# Changing an antibody Fv against Bacillus YpqP

The target is the N-terminal part of YpqP, a capsular polysaccharide biosynthesis enzyme from Bacillus.

Target sequence: MPKQQAVELKPFFHDKTVLVTGGTGSIGSQIVKRLLLLTPKEVIVFSKDDSKQYVMKQKYADEKRLSFVLGDVRDYRRVNQVMKGVDIVFHAAALKQVPTCEDHPFEAIQTNLIGGQNVAEAALLQEVTHVINISTDKTVFLDMNDKTNKKKGLF

Starting Fv, numbered sequentially along each chain: VH: QVQLVQSGAEVRKPGASVTVSCKTSGYTFTDYLIVWVRQAPGQGLEWMGVINPLTGYTYFAQKFKGRVTLTRDTSTSTVFMELSSLRSDDTAIYYCARDGGTALQSLFGLRFGFWGQGTLVTVSS VL: DIVMTQSPLSLPVTPGEAASISCRSSQSLLFINPLNLVDWYLQKPGQSPQLLIYLASNRATGVPHRFSGSGSGTEFTLKISRVEAEDVGVYYCMQSYDDYTFGQGTKVEIK

This is the structural model for those sequences.
């Protein structure tokens, strides 16, 4: 068994501020639902679709730990602002390759590349401790404090 | 060793309420979620809801919203499931089970690894 | 709701022979790639369910190596390479992609 940090045996999300980019999407919304079953201090949904945020806000109207920020991961200034005080980032705003690339190929490439770069740069600047990058290919777990930063799936 | 021990069998009339307890031991009670699953006679398994014992936060299957209540007592490491407005089709064995912990991998990974022994609730007129 | 459909619902077997149980979901259960959010449980007669396989293919602690799980997306299979008398019971698949849904169960019996 490879040596992993013992994060799976500790209350990883307890009292943490967690940001979910693309938090109104299919996968992002399920991550949010699962996080709210735990003990985070705050869960922040960052996404660009105000209609989906409205629907989700009504669904979770009584949830005081959940907040919503409109923005696009391609906008570095906005990403940097929302990451202030964030401990953990789930980056789920990347577009799926097959259906979205066929309809809007240039926009999909910009979101996947520029968005990922902005999230990584803002996470370093704002001293985010962990980034979980959701991709079309593989989930990558990054401990921002571990200089070895092994790219590995969750399991 | 992890154990979930449930209260004994119950008989109720339609319209009444029932409470089933699930006492845990062998681990830190507040570090893991507890789910409730029922099984009607000759039928399969049906998830009812989940509680976070640290905060008391609950989430229920749509079918049971409004009739099921989950609570806990951290001093005795015990979860309580109350089902109200009982009907004859609520006759079932009710199980508690420990869901994943608060670790990152538990969010998406190992599920119901530890179950209570089950509690038969019979609803008859 | 995500529907889990098992086949067969009844499976008589001779001890020492292989058994195979399938489970189909009404939508893809590939969540955060490569994770398929499917578990397999065994309920022996008169007992509580016990976890056999999680995330489609991982054996839970203490589960004999004769049990294996496979599949991705909407199609999943549990295999028992050499059935033993103690393997009698009802096998359930369960999805955990959105809430929790069990299949109908497959009753495995010695014939």

Every structure and every effect on binding here is a computational prediction, not a measurement.

## 1. Heavy p.Leu33Ala/p.Thr102Lys

Heavy Leu33 in CDR-H1 grazes target Leu37 and Leu38, while heavy Thr102 in CDR-H3 grazes target Pro11 and Leu38. This candidate is predicted to bind far more weakly than the reference, meaning the best design so far, here the starting Fv. It has no reliable pose, so contacts cannot explain the loss.

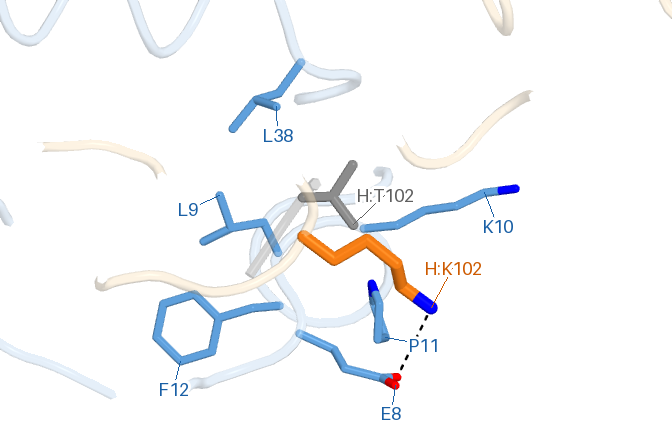
Heavy p.Thr102Lys near target Pro11, Phe12 and Leu38, with the old side chain gray, the new one orange and target residues blue. Each close-up shows one of several predicted models, with close polar atoms joined by dashes; the text counts only contacts that most of the models share.

## 2. Light p.Phe31Gln/p.Asp99Glu

Light Phe31 in CDR-L1 rests on target helix residues Ile27, Gln30 and Arg34, and light Asp99 in CDR-L3 forms a salt bridge with target Lys33. With these changes, the predicted hold on the target is much weaker. No dependable pose emerges. Glutamate keeps the charge, but polar glutamine may be a poor partner for target Ile27.

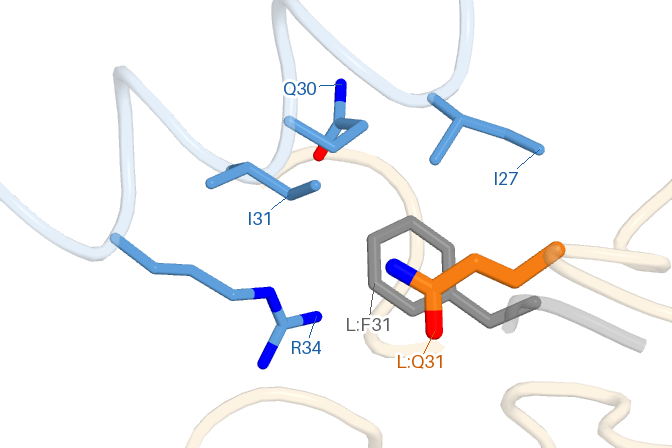
Light p.Phe31Gln with target Ile27, Gln30 and Arg34.

## 3. Heavy p.Ala103Trp and light p.Phe31Leu

Heavy Ala103 touches target Leu9, and light Phe31 lies against target Ile27, Gln30 and Arg34. Assuming both changes are made, the complex is expected to be less stable. Tryptophan reaches target Val7 and Phe12, while leucine keeps only target Gln30. The lost helix packing may outweigh the new contacts.

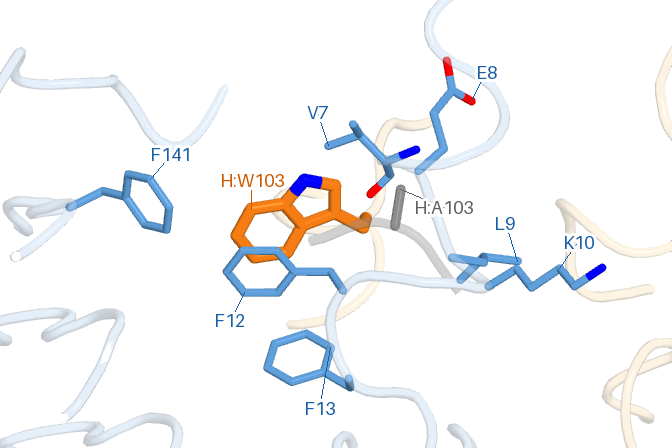
Heavy p.Ala103Trp with target Val7, Leu9 and Phe12.

## 4. Heavy p.Thr102Phe and light p.Asp98Ala

Heavy Thr102 brushes target Pro11 and Leu38. Light Asp98 hydrogen-bonds to target Gln30 and pairs with the charge of target Lys33. The candidate is a far weaker predicted binder than the reference. Its pose is uncertain, though alanine can make neither polar interaction and phenylalanine may crowd the target loop.

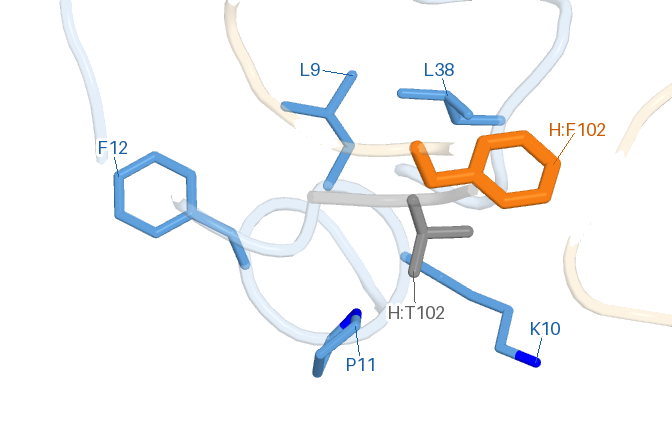
Heavy p.Thr102Phe with target Pro11, Phe12 and Leu38.

## 5. Heavy p.Gln105Glu and light p.Phe31Val

Heavy Gln105 hydrogen-bonds to the backbone of target Leu154 and touches target Phe155. Light Phe31 covers target Ile27, Gln30 and Arg34. Should these changes be adopted, the target is predicted to be held more tightly, so this becomes the reference.

Glutamate makes no lasting contact, while valine retains target Ile27 and Gln30. The pose shifts: heavy Leu33, Leu54 and Tyr57 gain packing on target Leu37, His14 and Thr39, respectively, while contacts with target Leu36 and Leu154 are lost. Compact valine may permit better seating while keeping the Ile27 contact that leucine lost, but the two changes cannot be separated.

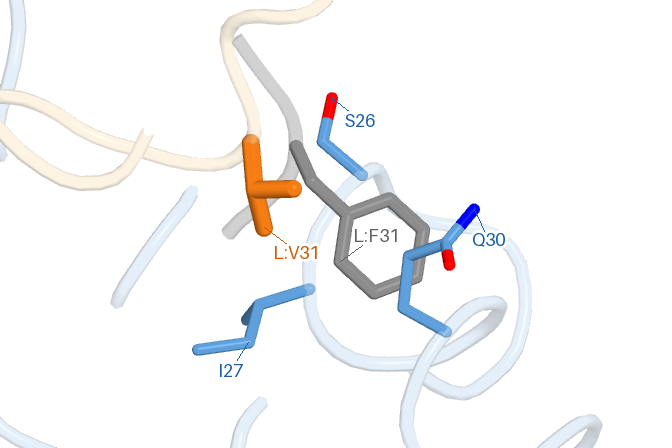
Light p.Phe31Val with target Ser26, Ile27 and Gln30, the old binder laid onto the new pose.

## 6. Heavy p.Thr55Ser and light p.Val38Leu

Heavy Thr55 in CDR-H2 touches target His14 and Thr39, whereas light Val38 has no persistent target contact. With both replaced, the modelled complex is more stable, and both changes are carried forward. Serine keeps only target Thr39, and leucine also makes no lasting contact. The contacts do not explain this gain.

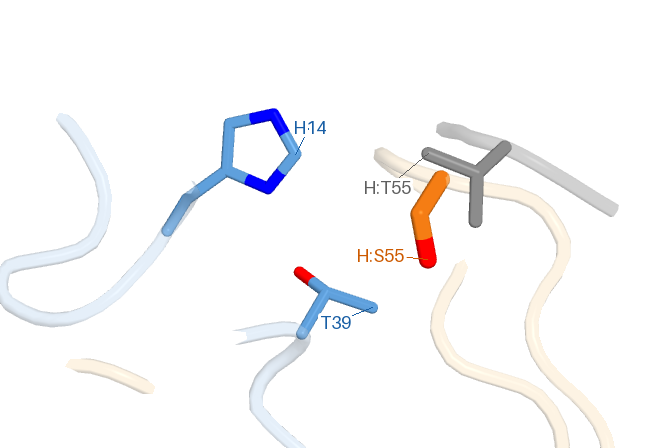
Heavy p.Thr55Ser with target His14 and Thr39.

## 7. Heavy p.Thr28Ala/p.Tyr32Asn

Neither CDR-H1 residue consistently touches the target. In predicted binding, the candidate is about the same as the reference, which stays. The replacements also lack steady contacts, probably explaining the tolerance, although the pose moves and light Leu35 meets target Phe155.

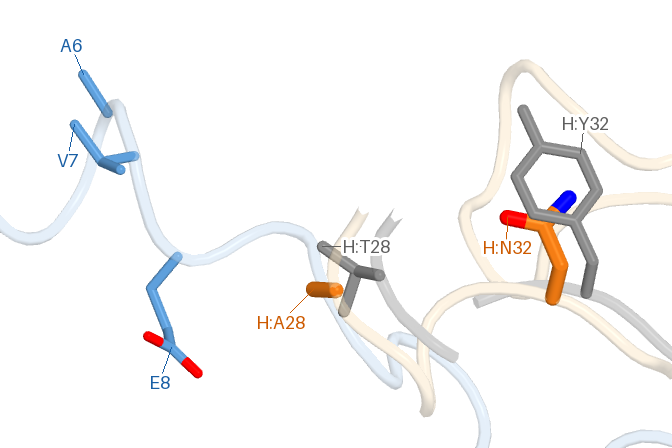
Heavy p.Thr28Ala/p.Tyr32Asn with target Ala6, Val7 and Glu8.

## 8. Heavy p.Asp31Lys/p.Glu105Met

Heavy Asp31 just reaches target Lys10, and heavy Glu105 has no regular partner. With these changes, the target is expected to be held more weakly. Lysine grazes target Lys10 and Pro11, and methionine grazes target Met1. Trading an acid for a base beside target Lys10 may be unfavorable.

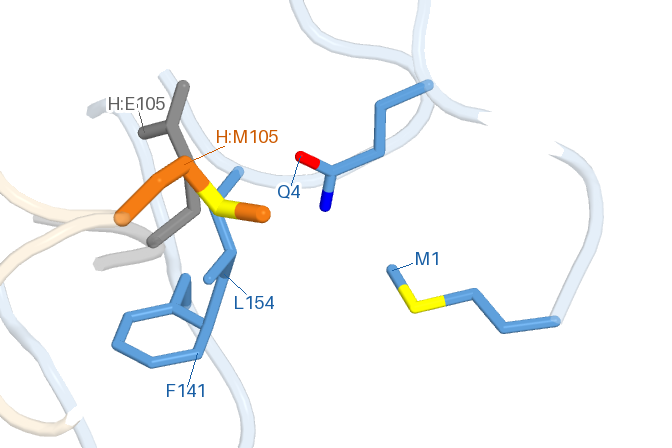
Heavy p.Glu105Met with target Met1, Phe141 and Leu154.

## 9. Heavy p.Thr28Pro/p.Tyr57Phe

Heavy Thr28 has no stable target contact, while heavy Tyr57 lies on target Leu37, Thr39 and Arg65. Assuming both change, the computed complex is about as stable as before, and the reference stays. Proline finds no partner, phenylalanine keeps all three, and heavy Asp31 settles against target Lys10. The ring seems to matter more than its hydroxyl in this pose.

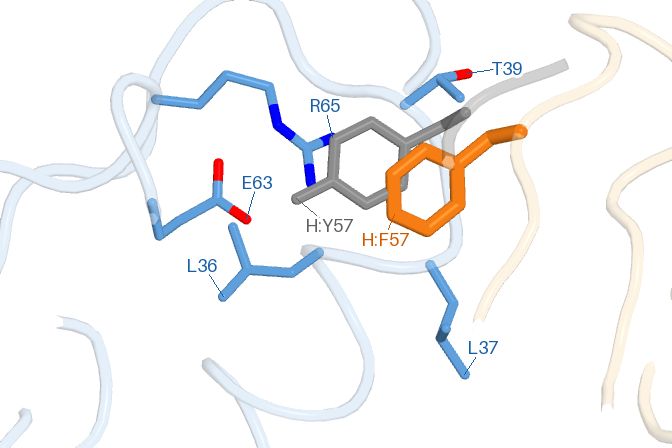
Heavy p.Tyr57Phe with target Leu37, Thr39 and Arg65.

## 10. Heavy p.Ser106Glu and light p.Tyr97Lys

Heavy Ser106 skims target Arg34. Light Tyr97 packs against target Gln30 and makes a backbone hydrogen bond with it. This candidate is a stronger predicted binder and becomes the reference.

Glutamate forms a salt bridge with target Lys10, and lysine makes backbone hydrogen bonds with target Gln30 and Lys33. Heavy Tyr57 gains a hydrogen bond to target Glu63, and heavy Phe108 meets target Arg34. Heavy Leu54 takes over target Thr39 from heavy Ser55 and Tyr57, while heavy Thr102 leaves target Leu38. The added polar bonds plausibly help, though neither change is tested alone.

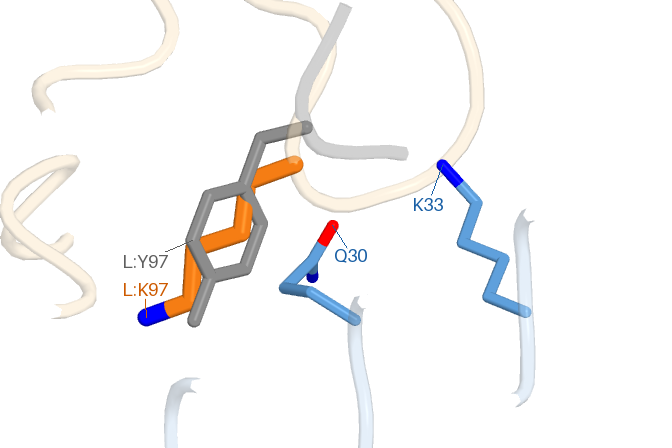
Light p.Tyr97Lys with target Gln30 and Lys33.

## 11. Heavy p.Glu106Tyr/p.Leu107Ile

Heavy Glu106 pairs with target Lys10, and heavy Leu107 sits against target Arg34 and Phe90. Should both change, the predicted hold is far weaker. Tyrosine meets target Arg34 and Leu38, and isoleucine meets target Phe13, Ile31, Leu35 and Phe90. However, the pose shifts, losing packing on target Pro11 and the bond to target Glu63. The new hydrophobic contacts apparently cannot offset these losses and the missing salt bridge.

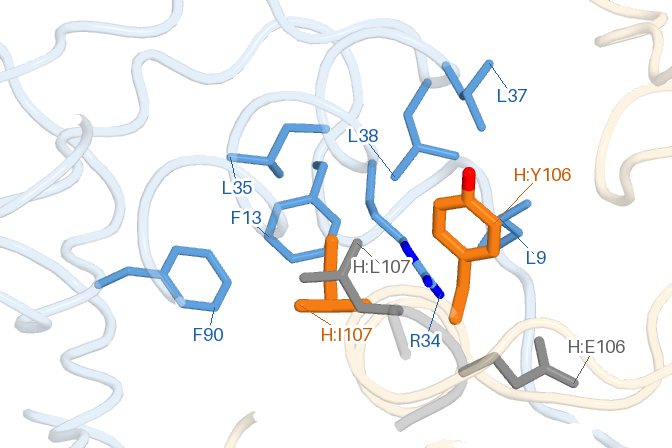
Heavy p.Glu106Tyr/p.Leu107Ile with target Phe13, Arg34, Leu38 and Phe90.

## 12. Heavy p.Leu107Arg/p.Phe108Met

Heavy Leu107 contacts target Arg34 and Phe90, while heavy Phe108 spans target Ile27, Gln30, Ile31, Arg34 and Phe155. With both replaced, the complex is predicted to be much less stable. No trustworthy pose results. Arginine probably suits this largely nonpolar site beside target Arg34 poorly, and methionine lacks the ring's broad face.

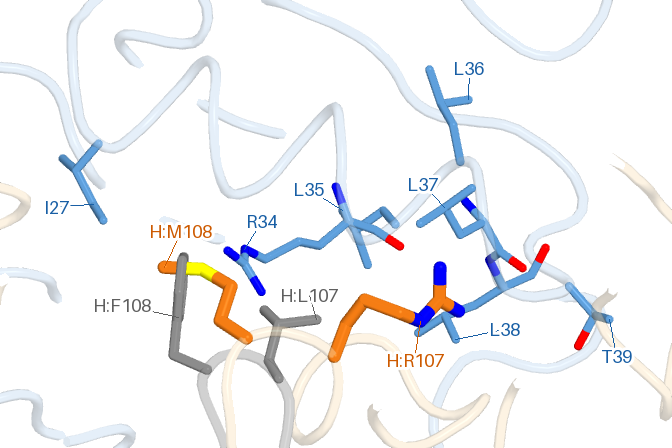
Heavy p.Leu107Arg/p.Phe108Met with target Ile27, Arg34 and Leu35, the variant laid onto the earlier design's pose.

## 13. Heavy p.Asp31Leu and light p.Leu37Phe

Heavy Asp31 rests on target Lys10, and light Leu37 on target Gln30. The candidate is computed to bind far more weakly than the reference. Both replacements keep those partners, and the new leucine adds target Pro11. Yet the pose moves, pulling heavy Leu54 and Thr102 off target Pro11 and breaking the backbone hydrogen bond from heavy Thr102 to target Phe12. Lost charge or added bulk could be responsible.

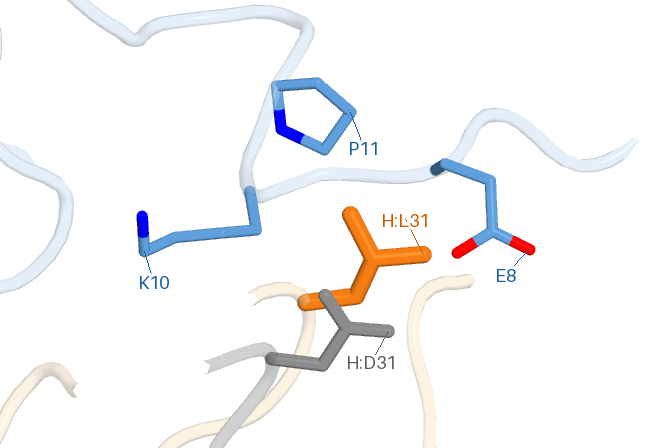
Heavy p.Asp31Leu with target Glu8, Lys10 and Pro11.

## 14. Heavy p.Thr102Ser/p.Leu107Val

Heavy Thr102 touches target Pro11 and bonds backbone to backbone with target Phe12. Heavy Leu107 lies on target Arg34 and Phe90. With these changes, the target is expected to be held much more loosely. In a shifted pose, serine touches target Leu9, valine touches target Phe13 and Phe90, and heavy Leu104 loses target Phe12 and Ile132. Even modest trimming seems to unseat CDR-H3.

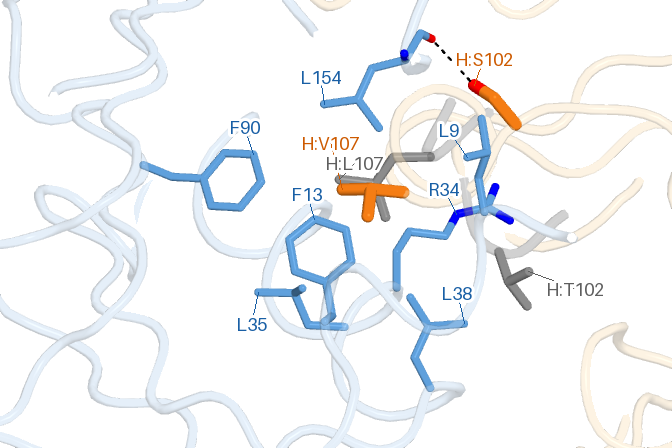
Heavy p.Thr102Ser/p.Leu107Val with target Leu9, Phe13, Arg34 and Phe90.

## 15. Heavy p.Ala103Trp and light p.Ile32Phe

Heavy Ala103 contacts target Lys10, and light Ile32 contacts target Ile27 and Thr136. Assuming both change, the modelled complex is far less stable. The rings keep these partners, and tryptophan adds target Phe13. The pose shifts, creating salt bridges with target Arg34 and Lys59, but heavy Thr102 loses target Pro11 and Phe12, and heavy Phe108 loses target Ile27. The extra bulk likely displaces CDR-H3.

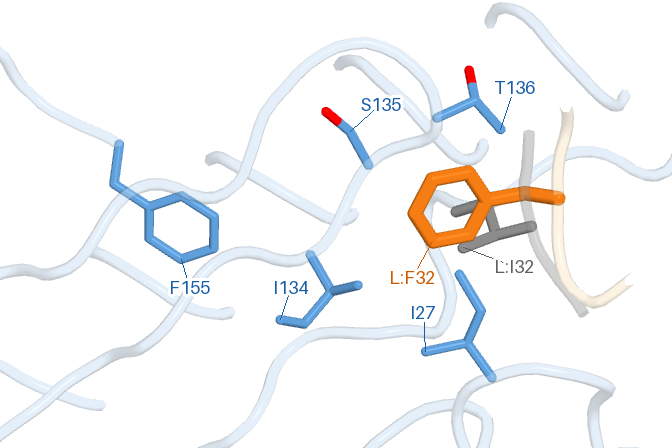
Light p.Ile32Phe with target Ile27, Ile134 and Thr136.

## 16. Heavy p.Asp31Ser and light p.Ile32Thr

Heavy Asp31 leans on target Lys10, and light Ile32 on target Ile27 and Thr136. This candidate is a weaker predicted binder than the reference. Serine has no steady partner, and threonine keeps only target Ile27. Hydrogen bonds to target Glu63 and Arg34 disappear, although heavy Asp99 gains a salt bridge with the latter. The smaller side chains probably leave these interface edges less supported.

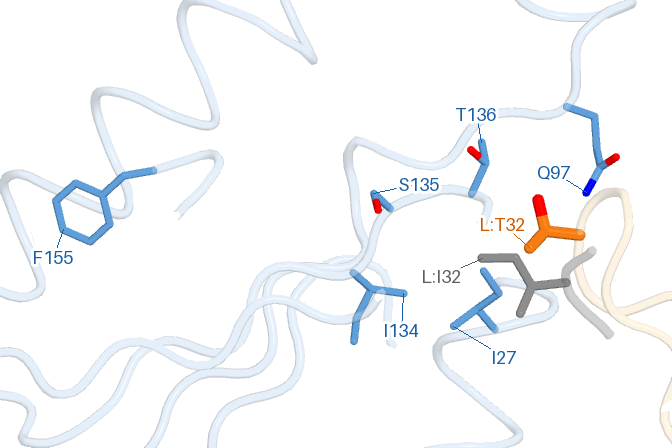
Light p.Ile32Thr with target Ile27, Ile134 and Thr136.

## The resulting design

Candidate 10 is the best overall, with a confidently modelled interface and far stronger predicted binding than the start. It carries heavy p.Thr55Ser/p.Gln105Glu/p.Ser106Glu and light p.Phe31Val/p.Val38Leu/p.Tyr97Lys.

Final sequence: VH: QVQLVQSGAEVRKPGASVTVSCKTSGYTFTDYLIVWVRQAPGQGLEWMGVINPLSGYTYFAQKFKGRVTLTRDTSTSTVFMELSSLRSDDTAIYYCARDGGTALEELFGLRFGFWGQGTLVTVSS VL: DIVMTQSPLSLPVTPGEAASISCRSSQSLLVINPLNLLDWYLQKPGQSPQLLIYLASNRATGVPHRFSGSGSGTEFTLKISRVEAEDVGVYYCMQSKDDYTFGQGTKVEIK

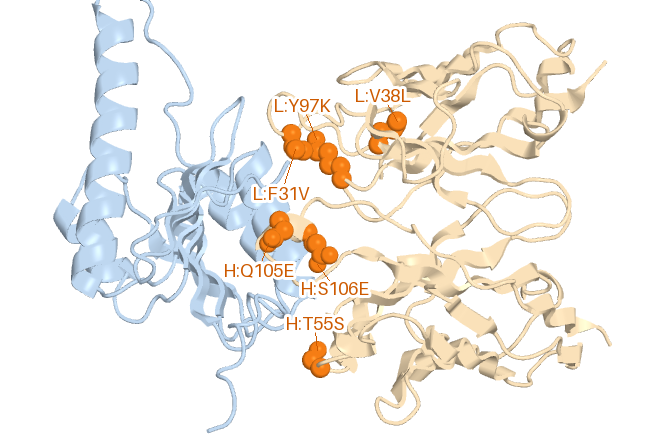
The whole final complex, with the target pale blue, the binder pale orange and side chains that differ from the start as orange spheres.

## What this target wants

Because changes came in pairs, individual preferences remain inferences. The predictions favor a hydrophobic CDR-H3 core: heavy Leu104, Leu107 and Phe108 against target Phe12, Phe13, Ile27, Ile31, Phe90 and the Arg34 side chain. Along the target loop from Lys10 to Phe12, they favor threonine at heavy 102, small alanine at heavy 103, and acidic residues at heavy 31 and 106 near target Lys10.

On the target helix, they favor compact aliphatic residues at light 31 and 32, valine and isoleucine, with backbone hydrogen bonds from light 96 and 97. An aromatic ring at heavy 57 suits target Leu37, while heavy 28 tolerates variation.

The predictions argue against added bulk at heavy 103 or light 32, removing the acids near target Lys10, and replacing heavy Thr102 or Leu107, even conservatively. New contacts are of little apparent value when they cost the grip on target Pro11 and Phe12.